Side-chain replacements in a minibinder for flavodoxin

The target, a flavodoxin sequence from Bacillota: MRTIILYYTFGGATMTEAEKLASELKADCVRVREKKKRGLFTAFLPGCPQAMKRKASDIEPLGVDLTGYDRIALGAPIWASYPAPAFNSMVKLLPANKEVELFFCSGGGDTSESRAGTIKLVEDMGCTVVSYRDVNTGGKPKKLEE

The starting binder, 67 residues with three helices: MSEEELREELKKMAKFFKENAPFIDEMKKKSKVFRELYEMIKDAIDSGSLEKFNEVLEAMENFMGEH

In silico complex, binder last:
Amino acid sequence: MRTIILYYTFGGATMTEAEKLASELKADCVRVREKKKRGLFTAFLPGCPQAMKRKASDIEPLGVDLTGYDRIALGAPIWASYPAPAFNSMVKLLPANKEVELFFCSGGGDTSESRAGTIKLVEDMGCTVVSYRDVNTGGKPKKLEE
Amino acid sequence: MSEEELREELKKMAKFFKENAPFIDEMKKKSKVFRELYEMIKDAIDSGSLEKFNEVLEAMENFMGEH
């Protein structure tokens, strides 16, 4: 089984979880970057409203062909009980007929309010969600380099 | 971030809050973190207190570290 992890991270907590998961699964691990870097204020506004509206942000090219993997894991921070906007961008890249794992990171939030809609987004791409986790990453993550 | 830059960013946020009030009210109900930050920002702007502006900056840095 070939597994790849795609993740978006803002403060580093999702990156830490993604790197841990990649080691556990012996998976390839690719960071997804938005074309326009967000600062503190733009992650809050308009970032949280964008997440709640399921907007897909503009991301840099992925640089990898997903069709060669059997399982794809998608990771993102939780913004206002929704996955961050780059998650919606990653969903649009999914090839059909893949097993998908989802993990969403925060210091204490959860996605119970948005979960059913998130699963539907993945299923609408022709994929199956085989794992869904809200992960409490707690503490201070490592600072990100630009 | 300079004090002038911080004040300007908070003014942009206040304008956004006013222009999108029904949607902001919905977000405040769905997220305690969002509601708490909204209240701190509004209080800092209303008071003009430098101490409160610095508290907003600290709270937003903690938000970034948790997400």
């Amino acid at each position: 089984m070939r597994t790849i992890i795609l993740y978006y991270t803002f403060g580093g907590a999702t990156m830490t979880e993604a790197e841990k998961l990649a080691s556990e699964l012996k998976a390839d691990c690719v960071r997804v970057r938005e074309k326009k870097k967000r600062g503190l204020f733009t992650a809050f506004l308009p970032g949280c409203p964008q997440a709640m509206k399921r907007k897909a942000s503009d991301i840099e090219p992925l640089g990898v062909d997903l069709t060669g993997y059997d399982r794809i894991a998608l990771g993102a921070p939780i913004w206002a009980s929704y996955p961050a906007p780059a998650f919606n961008s990653m969903v649009k890249l999914l090839p059909a007929n893949k097993e998908v794992e989802l993990f969403f990171c925060s210091g204490g939030g959860d996605t119970s309010e948005s979960r059913a809609g998130t699963i539907k987004l993945v299923e609408d791409m022709g994929c199956t969600v085989v794992s869904y986790r809200d992960v409490n990453t707690g503490g201070k993550p490592k600072k990100l380099e630009e | 971030m300079s004090e002038e830059e911080l004040r300007e960013e908070l003014k942009k946020m206040a304008k956004f809050f006013k222009e999108n009030a029904p949607f902001i009210d919905e977000m405040k109900k769905k997220s305690k973190v969002f509601r708490e930050l909204y209240e701190m920002i509004k209080d800092a702007i209303d008071s003009g207190s430098l101490e409160k502006f610095n508290e907003v900056l600290e709270a937003m840095e903690n938000f970034m570290g948790e997400h």

The site on the target includes a largely hydrophobic stretch, with L40, F41, F44, L45, C48, P49 and M52, and neighbouring loops around F10, W79 and T137. All structures and outcomes here are predictions from a model, and none has been checked by experiment. Each mutant is compared with its parent, the best design up to that point.

Problem: What follows from changing the binder's F to Y at position 23, F to E at position 34 and M to S at position 64, one in each helix?

Solution: The modelled interaction gets weaker, and the parent stays. Neither design is placed reliably on the target, so contacts cannot explain the difference.

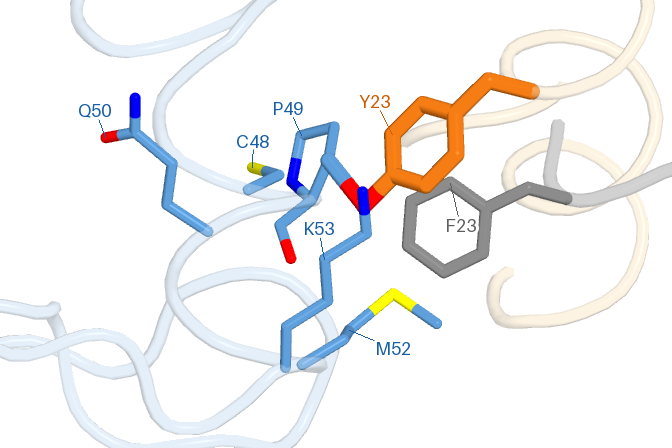
F to Y at binder position 23, with the old side chain gray, the new one orange and target residues C48, P49, M52 and K53 blue. Here and below, any dashes link polar atoms that lie close in one sampled model; the text goes by what most predictions agree on, which may be fewer bonds.

Problem: How does the binder fare with M to F at position 27 in helix 1, plus F to L at position 34 and I to L at position 41 in helix 2?

Solution: It is less likely to bind, by the model. All three replacements preserve hydrophobic character, but this mutant also lacks a dependable placement, leaving the cause open.

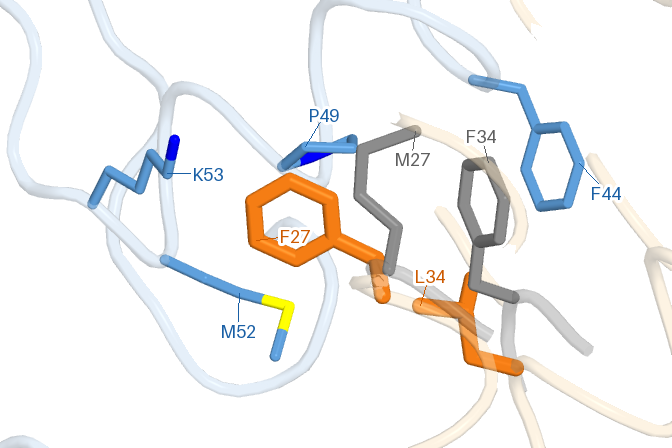
M to F at position 27 and F to L at position 34 near target F44, P49 and M52, with the parent overlaid on the mutant.

Problem: What does H to S at position 67, the binder's C-terminal residue, do?

Solution: The modelled interaction gets much stronger, and this mutant becomes the parent. The binder now settles into a defined position. S67 itself only grazes target G11, so the benefit may come from removing a ring too bulky to sit among the target's loops.

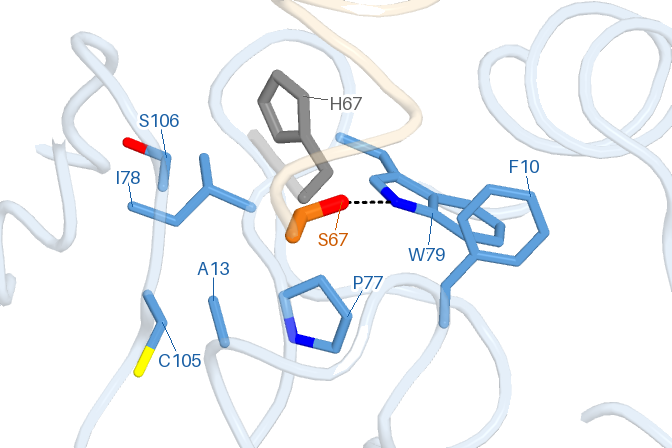
H to S at position 67, with target F10, A13, P77 and W79.

Problem: What is the effect of M to H at position 27, in helix 1?

Solution: The mutant is far less likely to bind, by the model. The parent's M27 rests against target C48, P49 and M52, whereas with H27 the binder has no reliable placement. A polar, rigid ring is probably a poor substitute for flexible methionine on this nonpolar patch.

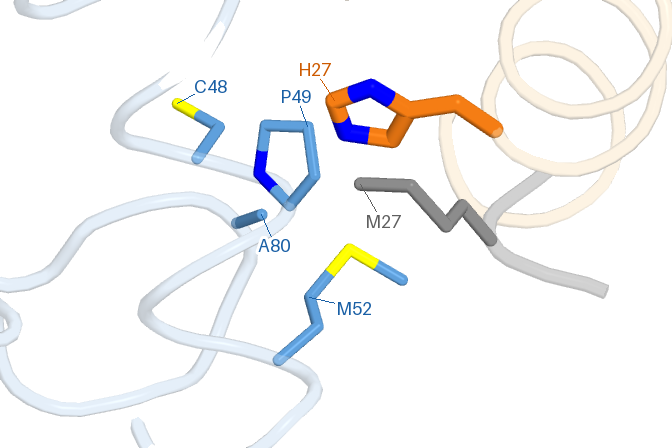
M to H at position 27, with target C48, P49 and M52.

Problem: A mutant combines M to F at position 1, the N-terminus, with F to I at position 34 and, in helix 3, L to T at position 57. How does it compare?

Solution: Its modelled interaction is weaker. F1 loses the contact M1 makes with target F41. Where F34 lies against target F44, L45 and C48, I34 only brushes F44, while position 57 stays marginal. The binder shifts, gaining contacts through Y38, F63 and E66 but losing those of L6 with target F41 and of M13 and F17 with target F44. No single replacement can be blamed.

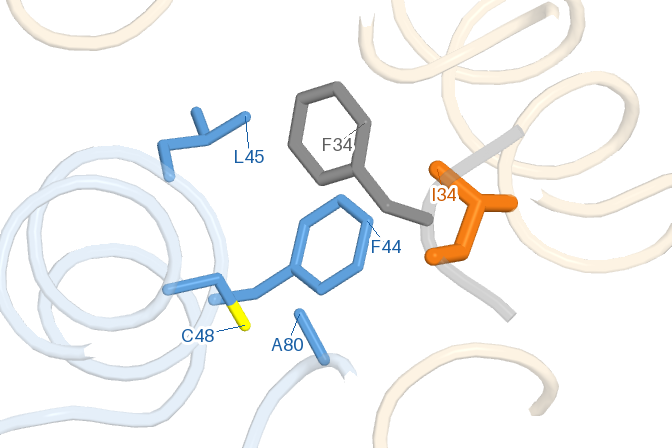
F to I at position 34, with target F44, L45 and C48.

Problem: What happens with S to P at position 31 in a loop, L to A at position 37 in helix 2 and E to L at position 61 in helix 3?

Solution: Predicted binding becomes much less likely, and the placement turns uncertain. In the parent, S31 hydrogen-bonds to the backbone of target A80, L37 meets target F44, and E61 lies against target L40. Proline lacks the hydroxyl and alanine has little reach, both plausible costs, but their effects are not separated.

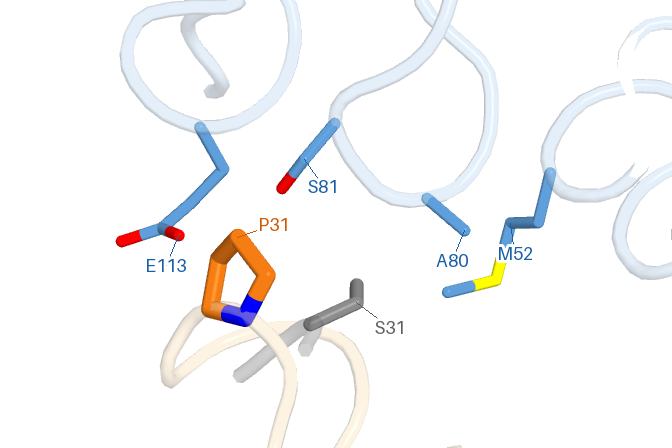
S to P at position 31, overlaid on the parent complex, with target A80 and S81.

Problem: How does G to T at position 65, late in helix 3, affect the design?

Solution: The modelled interaction is about the same, so G65 stays. Glycine skims target G11, and threonine adds only glancing contacts with F10 and P141. The hydrogen bond from binder S31 to target A80 disappears, suggesting that it is dispensable.

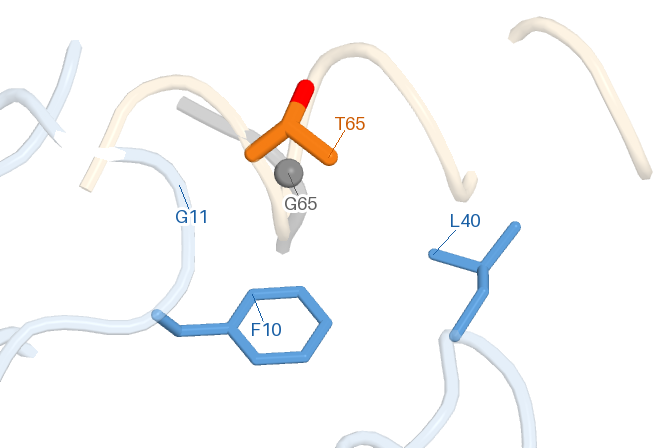
G to T at position 65, with target F10, G11 and L40.

Problem: What comes of I to Y at position 41, in helix 2?

Solution: By the model, the mutant is much less likely to bind. I41 sits against target F44, and with tyrosine the binder no longer finds a definite position. The larger, hydroxyl-tipped ring may crowd the packing around F44.

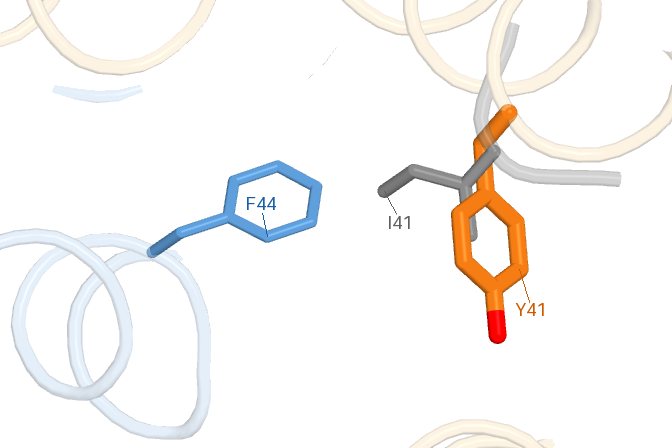
I to Y at position 41, overlaid on the parent complex, with target F44.

Problem: What does M to K at position 27 do?

Solution: It greatly weakens the modelled interaction. Methionine's contacts with target C48, P49 and M52 give way to an uncertain placement. Lysine is also long and flexible, but charged, so together with histidine it suggests that this patch needs a nonpolar partner.

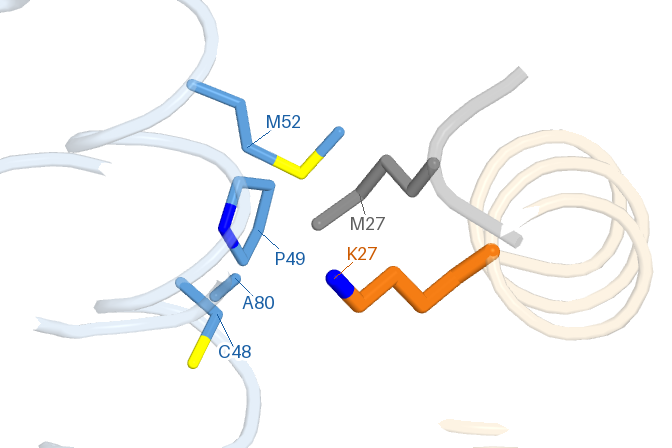
M to K at position 27, with target C48, P49 and M52.

Problem: How does the binder respond to S to Y at position 67?

Solution: It becomes far less likely to bind, by the model. Serine has only a light contact with target G11, yet tyrosine leaves the whole binder without a settled position. Both histidine and tyrosine fare much worse than serine, which points to limited room at the terminus.

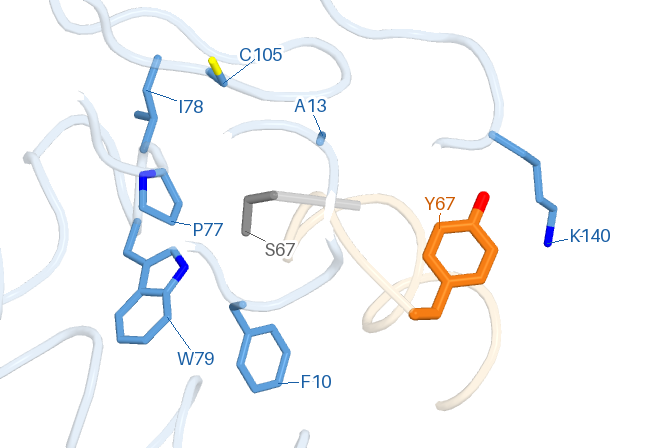
S to Y at position 67, overlaid on the parent complex, with target F10, P77 and W79.

Problem: What is the result of M to F at position 64, in helix 3?

Solution: The modelled interaction strengthens greatly, and F64 joins S67 in the parent. Phenylalanine keeps methionine's contacts with target L40, A43, F44, C48 and W79 and adds F10, probably filling this aromatic-rich pocket more fully. Nearby, binder E66 gains packing against target G107 and a backbone hydrogen bond to T137, and the backbone of binder S67 bonds to that of target F10. The binder's S31 hydrogen bond is lost, again suggesting that it matters little.

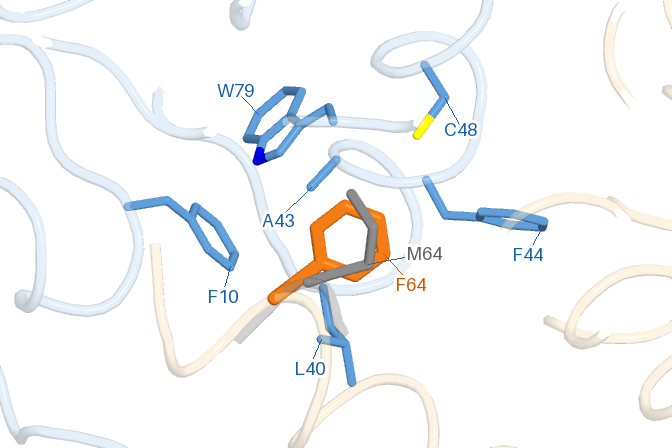
M to F at position 64, with target F10, L40, F44 and W79.

Problem: What follows from L to R at position 57, in helix 3?

Solution: The modelled interaction gets weaker. L57 lightly touches target L40 and F41, while R57 grazes only L40. So small a contact change explains little, though a charge may be unwelcome beside these hydrophobic residues.

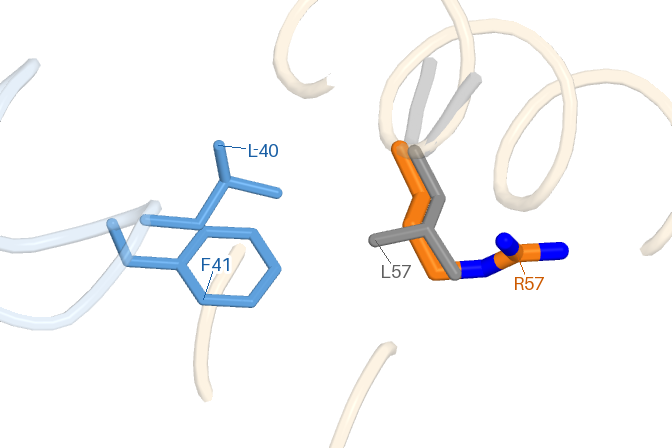
L to R at position 57, with target L40 and F41.

Problem: How does M to L at position 60, in the same helix, compare?

Solution: Predicted binding is essentially unchanged, and the parent keeps M60. Both side chains lie against target L40, F41 and F44, so either medium-sized hydrophobic residue appears to serve.

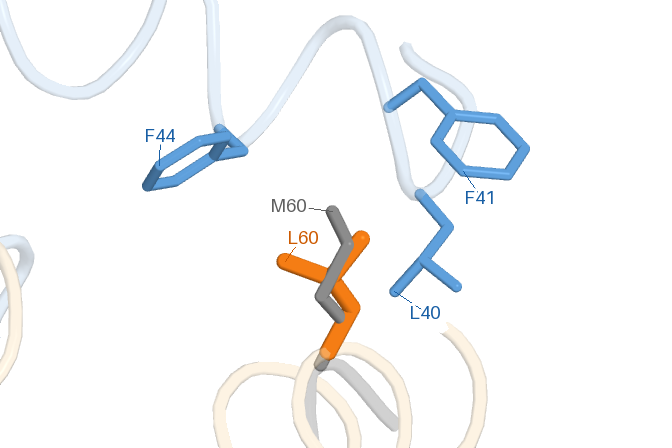
M to L at position 60, with target L40, F41 and F44.

Problem: What is the effect of E to K at position 26, a charge reversal in helix 1?

Solution: The mutant is about as likely to bind, by the model, and is not carried forward. E26 just reaches target M52, and K26 makes no lasting contact. The position seems too peripheral for its charge to count.

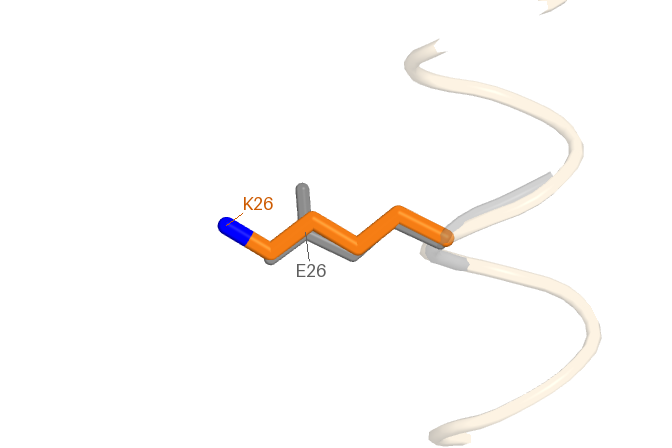
E to K at position 26, with no target residue near enough to be drawn.

Problem: What happens with S to G at position 67?

Solution: The modelled interaction holds roughly level, and S67 stays. In this parent, S67 touches target P77 and uses its backbone to hydrogen-bond with T9, F10 and T14. G67 bonds only with target T14, also through its backbone. This fits a position where small size and an accessible main chain matter more than the hydroxyl.

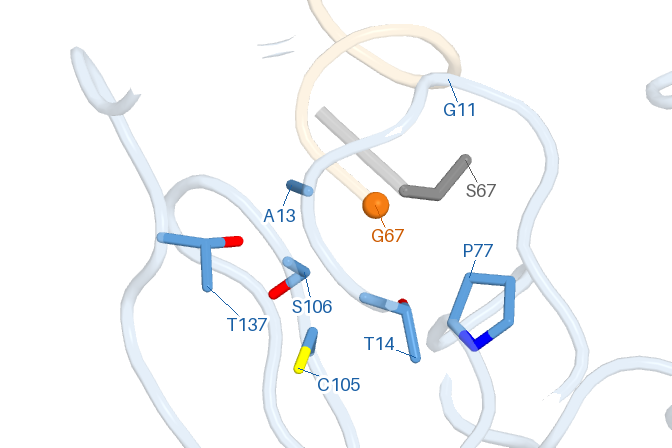
S to G at position 67, with target G11, T14 and P77.

Problem: How does a mutant fare with F to Y at position 16 in helix 1, plus F to Y at position 63 and E to G at position 66 in helix 3?

Solution: It is more likely to bind, by the model, and all three replacements pass into the parent. Y16 keeps the contacts of F16 with target L45, P46 and P49. Y63 gives up faint contacts with target I78, W79 and A80. G66 loses the packing against target G107 but retains the backbone bond to T137, and binder S67 gains a bond to the backbone of target T14. Glycine's flexibility may help the tail settle, although no replacement is tested alone.

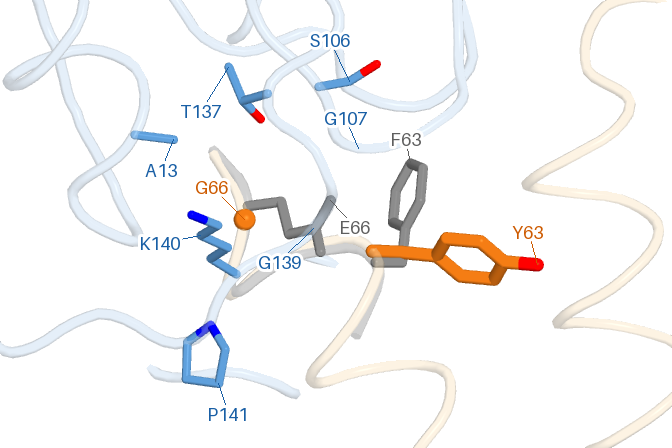
E to G at position 66 and F to Y at position 63, with target G107, T137 and K140.

Problem: What comes of combining M to H at position 27, Y to H at position 38 in helix 2, and G to A at position 65?

Solution: The modelled interaction becomes much weaker. H27 keeps target M52 but loses C48 and P49. H38 brushes target F44 where Y38 has no stable contact, and position 65 trades one set of light contacts for another. Binder K30 loses target M52 and E113, while binder F34 exchanges target A80 for P49 and M52. H27 is the likeliest cause, given its effect alone in an earlier parent, but the others may contribute.

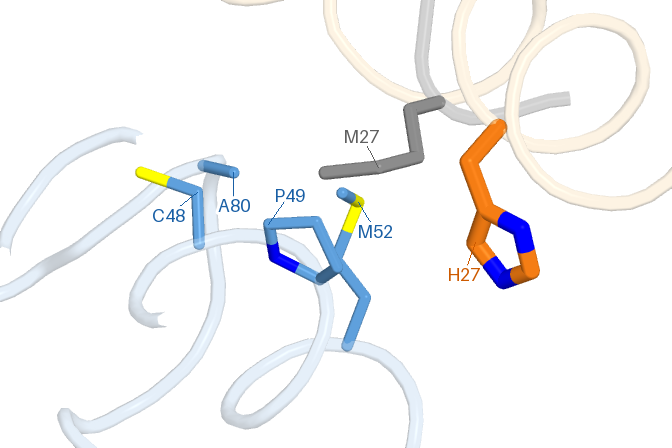
M to H at position 27, with target C48, P49, M52 and A80.

Problem: What does Y to V at position 16 do?

Solution: Binding is far less likely, by the model. Y16 spans target L45, P46 and P49, whereas the short, branched valine reaches only L45. Binder F23, K30 and F34 also lose contact with target M52, E113 and A80, respectively. An aromatic ring, whether F or Y, seems to help seat this side of the binder.

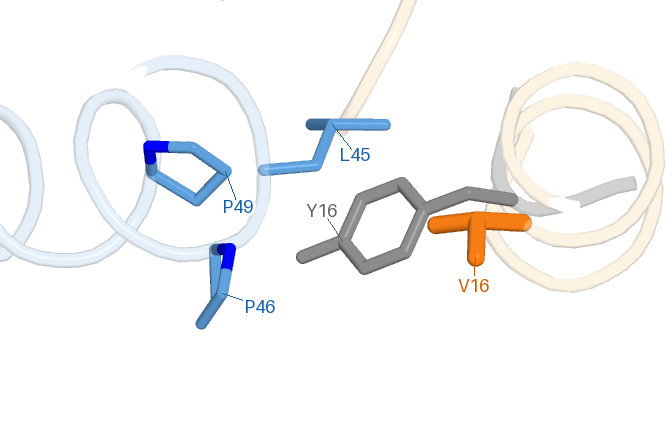
Y to V at position 16, with target L45, P46 and P49.

The best design overall carries Y16, Y63, F64, G66 and S67. It has a confidently predicted interface and, by the model, is far more likely to bind than the starting binder.

Its sequence: MSEEELREELKKMAKYFKENAPFIDEMKKKSKVFRELYEMIKDAIDSGSLEKFNEVLEAMENYFGGS

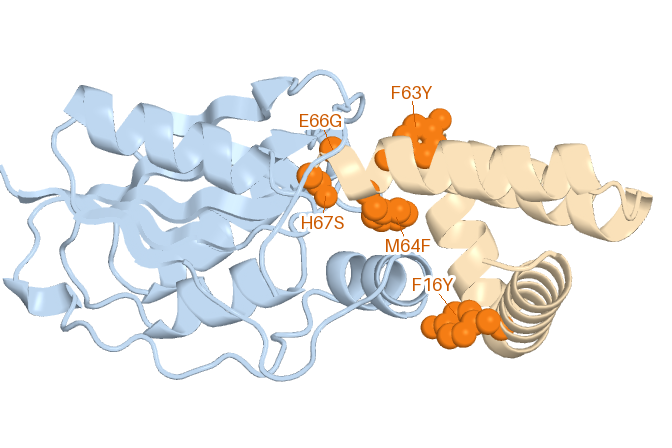
The whole final complex, with the target pale blue, the binder pale orange and side chains that differ from the start as orange spheres.

Against this target, the predictions favor broad hydrophobic coverage and a slim C-terminus. Binder position 64 does best with phenylalanine, in the pocket lined by target F10, F44 and W79. Position 16 favors an aromatic ring across target L45, P46 and P49, and position 27 favors methionine against target C48, P49 and M52. The binder's nonpolar M13, F17, F34, L37, I41 and M60 surround target F44, with leucine serving about equally at 60. Position 67 favors serine or glycine, whose backbone can hydrogen-bond to target T14.

The predictions argue against a bulky ring at binder position 67, histidine or lysine at 27, tyrosine at 41, valine at 16 and, less strongly, arginine at 57.